# Side-chain swaps in a nanobody against a Streptomycetaceae VOC domain protein

A surface of mostly nonpolar side chains, interspersed with exposed backbone, poses a double problem: a binder has to fit the greasy parts without burying polar groups that then lack a hydrogen-bond partner. The site considered here, on a VOC domain-containing protein from Streptomycetaceae, spread this chemistry across helices, loops and a short stretch of strand.

Target sequence: MITALDHVQLAAPPGTEPLLRAFYGDVLQMAEIAKPAPLADTGGCWFAADGGRVRIYLGIEEGFRPTHKAHPGLAVSEIDEFATRLGELGALVVWDETLPPSRRFYTQDPVGNLLEFVESAPQS

Starting nanobody (VHH) sequence: QVQLQESGGGLVQAGGSLRLSCAASGRTSIIAVLGWFRQAPGKEREFVATIYRRFGVTYYTDSVKGRFTISRDNAKNTVYLQMNSLKPDDTAVYYCAARRHIFGAYSDADYYEYWGQGTQVTVSS

All structures were computed models and all outcomes were predicted from them, with nothing measured. Residues are numbered sequentially along each chain, not by an antibody scheme.

In the starting model, the binder's CDR2 lay against the target's helices, with Tyr52, Val57 and Tyr59 gathered around target Leu19 and Phe55 on target Ala22 and Val27. CDR3 reached target Phe23 and the segments around target Gly90 and Pro110.

## R54H

The R54H design ranked better than the starting nanobody and became the running best. In CDR2, Arg54 had rested against target Leu89. Histidine kept that contact and added a hydrogen bond to the backbone of target Glu88. Its compact ring may have held a polar nitrogen where the longer, more flexible arginine did not.

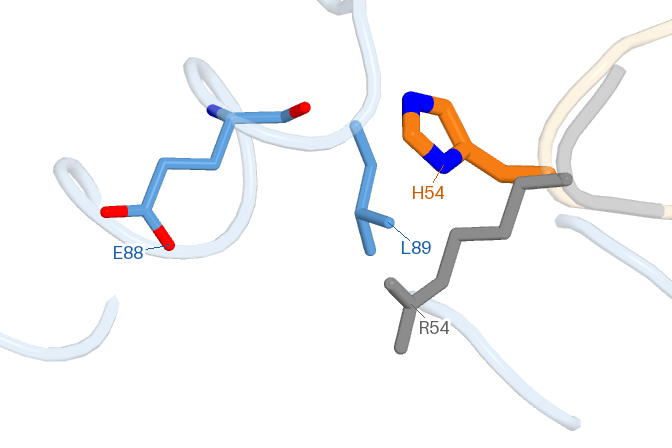
R54H beside target Glu88 and Leu89, with the old side chain in gray, the new one in orange and the target's residues in blue. Dashes in these pictures mark polar contacts in a single prediction; some don't hold up in repeat predictions, and the text doesn't count them.

## Y59Q

Y59Q was strongly disfavored by the calculation and was dropped. Tyr59 in CDR2 had covered target Leu19 and hydrogen-bonded to the backbone of target Gly15, whereas the glutamine design could not be placed reliably. Glutamine can form hydrogen bonds but has no broad nonpolar face, so loss of the ring was a plausible cause.

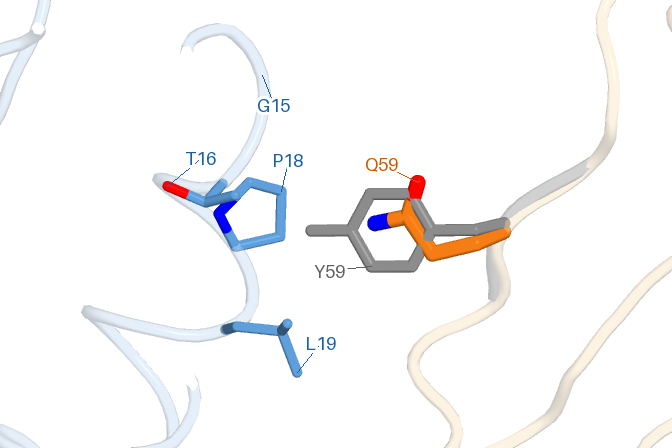
Y59Q laid onto the earlier design's pose, near target Gly15, Thr16, Pro18 and Leu19.

## V57A+I102N

Together, V57A+I102N came out far behind the running best, and neither swap was kept. Binder Val57 had touched target Pro18 and Leu19. In CDR3, Ile102 had nestled against target Phe23, Gly90, Ala91 and Pro110, with a backbone hydrogen bond to Gly90. No trustworthy complex emerged. Both swaps removed nonpolar surface, but their effects could not be separated.

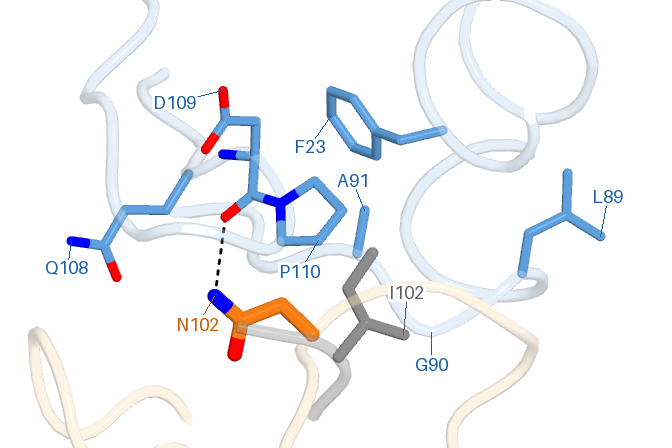
The I102N swap among target Phe23, Gly90, Ala91 and Pro110.

## Y59F

The predicted effect of Y59F was about neutral, so the running best retained tyrosine. Phenylalanine stayed against target Leu19 but, lacking a hydroxyl, gave up the hydrogen bond to target Gly15. Taken with the glutamine result, this suggested that the aromatic ring mattered at position 59 and that the hydrogen bond was dispensable.

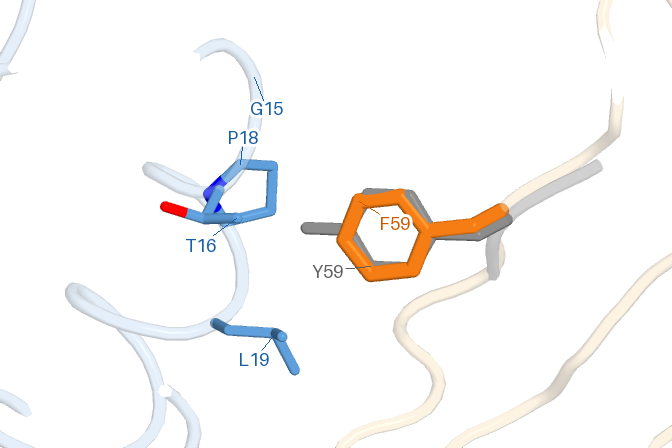
Y59F with target Gly15, Thr16, Pro18 and Leu19.

## V57D+G104L

V57D+G104L was predicted to diminish binding greatly and was set aside. Binder Val57 had sat on target Pro18 and Leu19, and Gly104 in CDR3 had made a main-chain hydrogen bond with target Pro110. The new design's position on the target was uncertain. A carboxylate against nonpolar residues could have been costly, as could a bulky side chain replacing a flexible glycine.

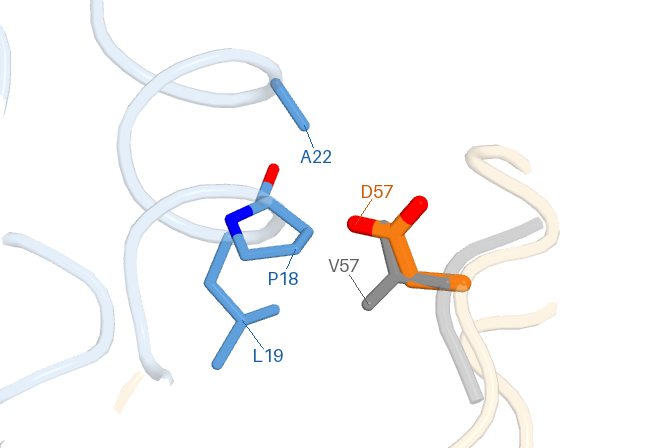
V57D superimposed on the earlier design's pose, beside target Pro18, Leu19 and Ala22.

## I102L+F103Y

The CDR3 pair I102L+F103Y ranked far worse, leaving the running best unchanged. Binder Ile102 had occupied the patch around target Phe23, while binder Phe103 had lain against target Leu92 and Gln108. Although both swaps were conservative, modeling gave no dependable arrangement. Altered branching or the added hydroxyl might have been responsible, but the contacts could not say which.

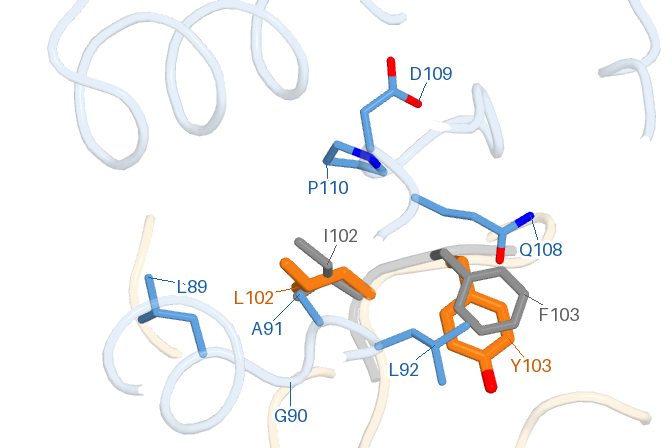
I102L+F103Y near target Gly90, Ala91, Leu92, Gln108 and Pro110.

## I102W

I102W was predicted to boost binding, and it joined R54H in the running best. Tryptophan preserved isoleucine's contacts, including the backbone hydrogen bond with target Gly90. It also reached target Leu89 and hydrogen-bonded to the backbone of target Gln108. The indole probably suited this spot because it combines a large nonpolar surface with an NH donor.

Nearby, binder His101 gained a hydrogen bond to the backbone of target Gly90, while binder Gly104 lost its bond with target Pro110.

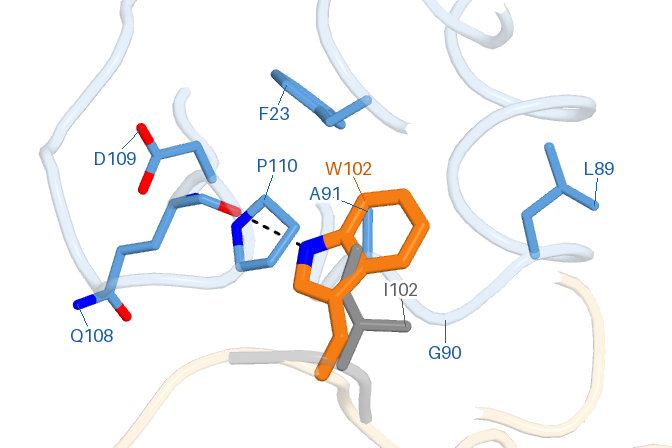
I102W among target Phe23, Leu89, Gly90, Ala91, Gln108 and Pro110.

## W102N

W102N had a large negative predicted effect, and tryptophan stayed. The indole had spanned target Phe23, Leu89, Gly90, Ala91 and Pro110, whereas the asparagine design found no well-defined placement. Asparagine also carries an NH donor, so hydrogen-bonding ability without tryptophan's reach and nonpolar bulk appeared insufficient.

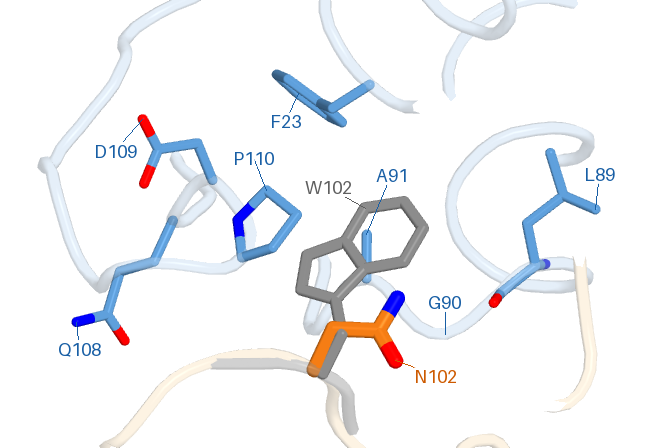
W102N laid onto the earlier design's pose, with target Phe23, Leu89, Gln108 and Pro110.

## H101R

With H101R, the design came out behind in the prediction and was not carried forward. His101 in CDR3 had hydrogen-bonded to the backbone of target Gly90 and touched target Leu92. Arginine bonded to the backbone of target Ala91 instead and lay along Ala91 and Leu92, while binder Phe55 picked up target Leu19. These contacts did not explain the decline, though ordering a long, charged side chain may have carried a cost.

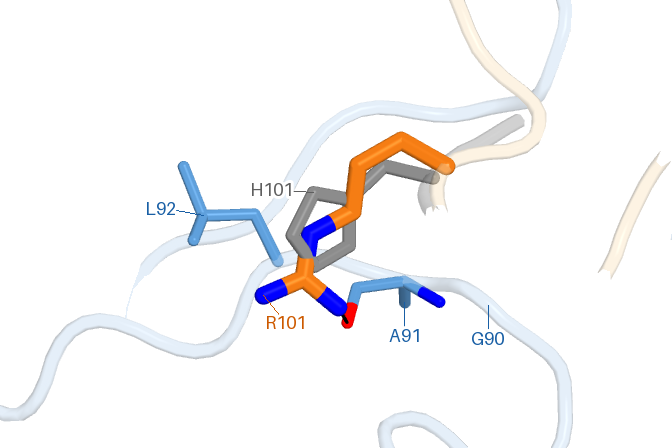
H101R beside target Gly90, Ala91 and Leu92.

## Y59F+H101Y

The calculation favored Y59F+H101Y, and both swaps entered the running best. Binder Phe59 contacted target Thr16 and Leu19, binder Tyr101 rested on target Ala91 and Leu92, and binder Phe55 gained a contact with Leu19. The old side chains' hydrogen bonds to target Gly15 and Gly90 disappeared, so broader packing apparently outweighed them. The earlier neutral result for Y59F hinted at a role for Tyr101, but the background had since changed and H101Y was never tried alone.

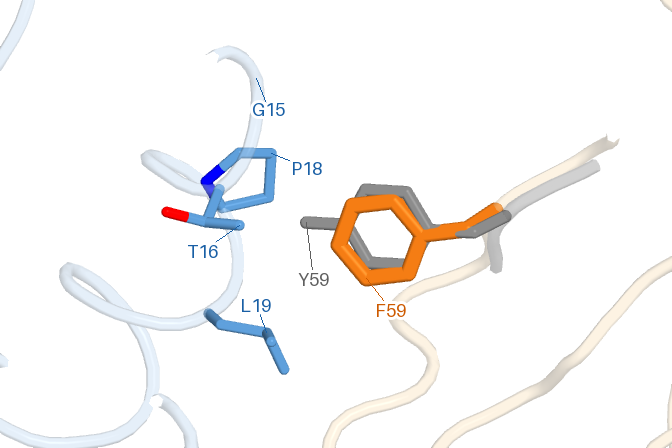
The Y59F swap next to target Gly15, Thr16, Pro18 and Leu19.

## Y101E

Y101E fell far behind the running best and was discarded. Where tyrosine had covered target Ala91 and Leu92, glutamate only grazed Gly90 and Leu92. Binder Phe103 also lost target Leu92, although binder Trp102 gained a contact with target Asp109. A carboxylate was probably a poor match for this loop, since it can neither cover nonpolar side chains well nor donate hydrogen bonds to backbone carbonyls.

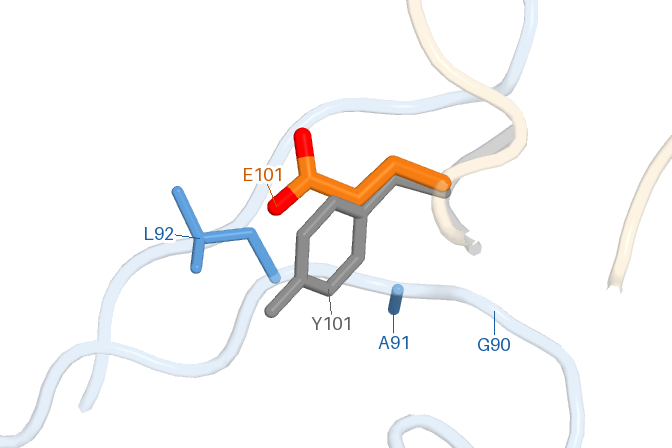
Y101E with target Gly90, Ala91 and Leu92.

## Y52T+R100T

The predicted effect of Y52T+R100T was strongly negative, so both original residues remained. Tyr52 in CDR2 had leaned on target Leu19, and Arg100 in CDR3 had only brushed target Gly90. The altered nanobody lacked a credible binding geometry. Losing the tyrosine ring was one possible cause, but Arg100 could also have helped shape its loop despite having little contact with the target.

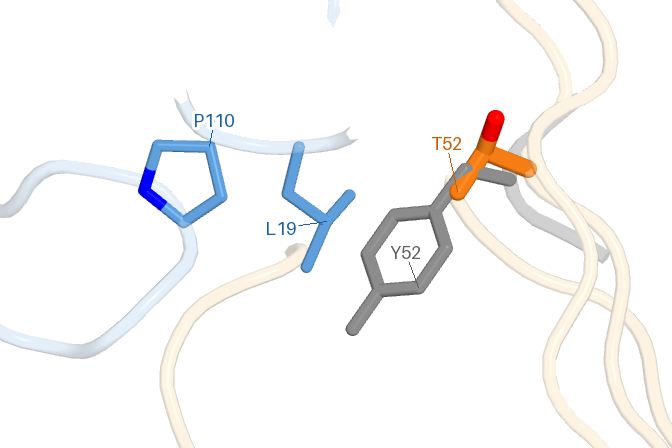
Y52T superimposed on the earlier design's pose, near target Leu19 and Pro110.

## W102V

The W102V design ranked far worse and was not adopted. Valine kept the backbone hydrogen bond with target Gly90 and still touched Gly90 and Pro110, but lost target Phe23, Leu89 and Ala91 along with the bond to Gln108. Binder Phe55 and Tyr101 lost target Pro110 and Ala91, respectively, while binder Gly104 regained its bond with Pro110. Nonpolar character alone seemed inadequate in a side chain too short to fill the space.

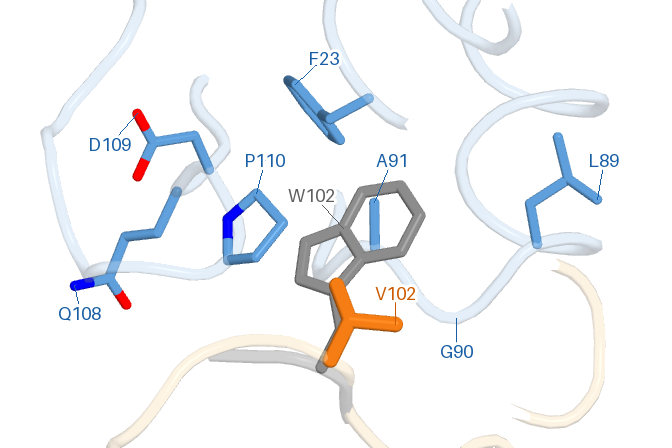
W102V among target Phe23, Leu89, Gly90, Ala91, Gln108 and Pro110.

## A32Y+Y52Q

A32Y+Y52Q was heavily disfavored by the calculation, and the running best stood. Ala32 in CDR1 had made only glancing contact with target Leu89 and Gly90, and binder Tyr52 had met target Leu19. The resulting complex was too uncertain to interpret. Tyrosine at position 32 may have crowded the interface, glutamine at 52 may have covered the leucine poorly, or both.

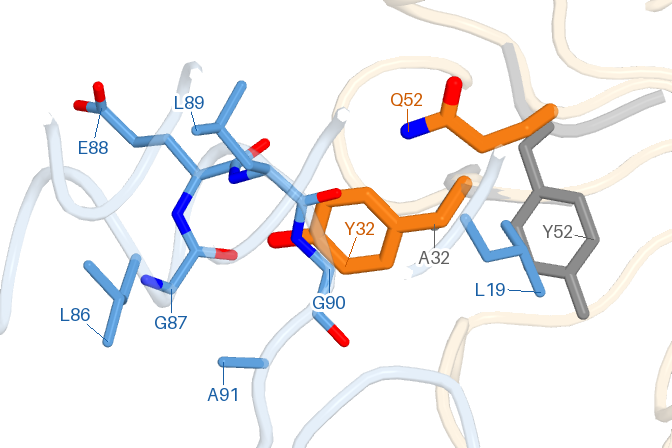
A32Y+Y52Q laid onto the earlier design's pose, with target Leu19, Leu89 and Gly90.

## Y52V

On its own, Y52V was predicted to diminish binding, so tyrosine was retained. Valine still reached target Leu19, but contacts shifted elsewhere. Binder His54 lost its hydrogen bond to target Glu88 and binder Phe55 lost target Pro110, while binder Trp102 and Tyr106 gained target Asp109 and Leu19, respectively. The larger ring at position 52 may therefore have helped position its CDR2 neighbors.

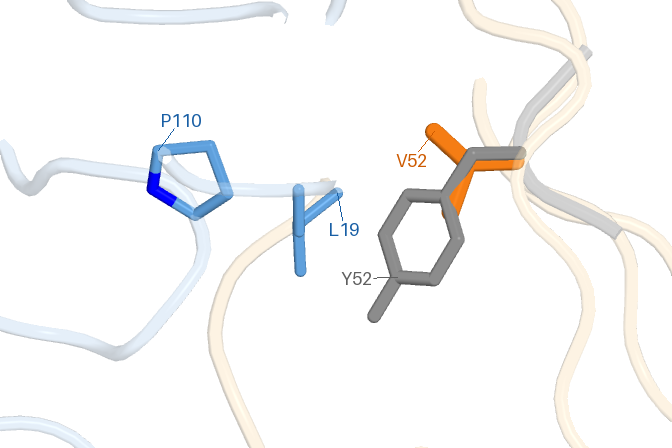
Y52V beside target Leu19 and Pro110.

## H54F

H54F ranked worse than the running best, and histidine stayed. Phenylalanine maintained the contact with target Leu89 but could not hydrogen-bond to the backbone of target Glu88. Arginine, histidine and phenylalanine had all touched the leucine, yet only histidine made that bond, which was the likeliest reason for its advantage.

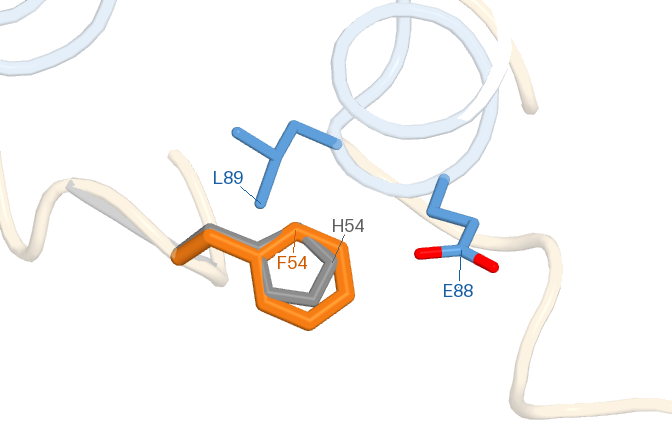
H54F next to target Glu88 and Leu89.

## R54H+Y59F+H101Y+I102W

The best design overall carried R54H+Y59F+H101Y+I102W. It ranked far better than the starting nanobody, and its interface was modeled with confidence.

Final sequence: QVQLQESGGGLVQAGGSLRLSCAASGRTSIIAVLGWFRQAPGKEREFVATIYRHFGVTFYTDSVKGRFTISRDNAKNTVYLQMNSLKPDDTAVYYCAARRYWFGAYSDADYYEYWGQGTQVTVSS

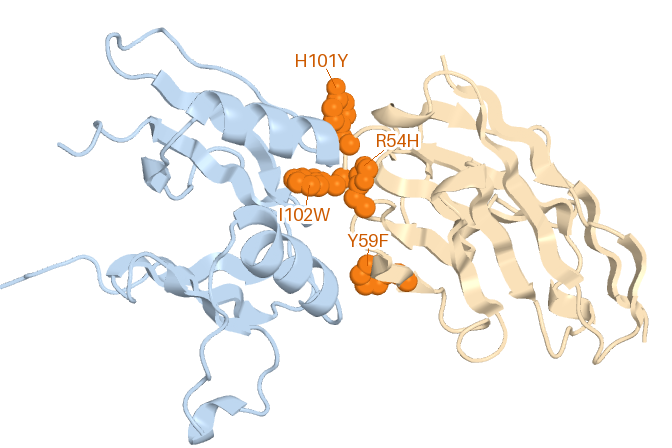
The whole final complex, with the target in pale blue, the binder in pale orange and the side chains that differ from the start as orange spheres.

## What this target wants from a binder

The predictions favored aromatic side chains that covered nonpolar surface, with a few well-placed hydrogen bonds to the target's backbone. In CDR3, the clearest preference was for Trp102, which filled the space among target Phe23, Leu89 and Pro110 while bonding to Gly90 and Gln108. Binder Tyr101 and Phe103 flanked it and covered target Leu92.

In CDR2, the favored design surrounded target Leu19 with Tyr52, Phe55, Val57 and an aromatic residue at 59, whose hydroxyl appeared optional. Support for Phe55 and Val57 came mainly from their contacts, since neither was changed alone. Binder position 54 did best with histidine, a compact ring able to bond to the backbone of target Glu88.

The calculations argued against smaller side chains at binder positions 52 and 102, glutamine at 59, phenylalanine at 54, and arginine or especially glutamate at 101. Overall, they favored preserving broad nonpolar coverage and adding polar groups where these could reach the target's backbone without sacrificing it.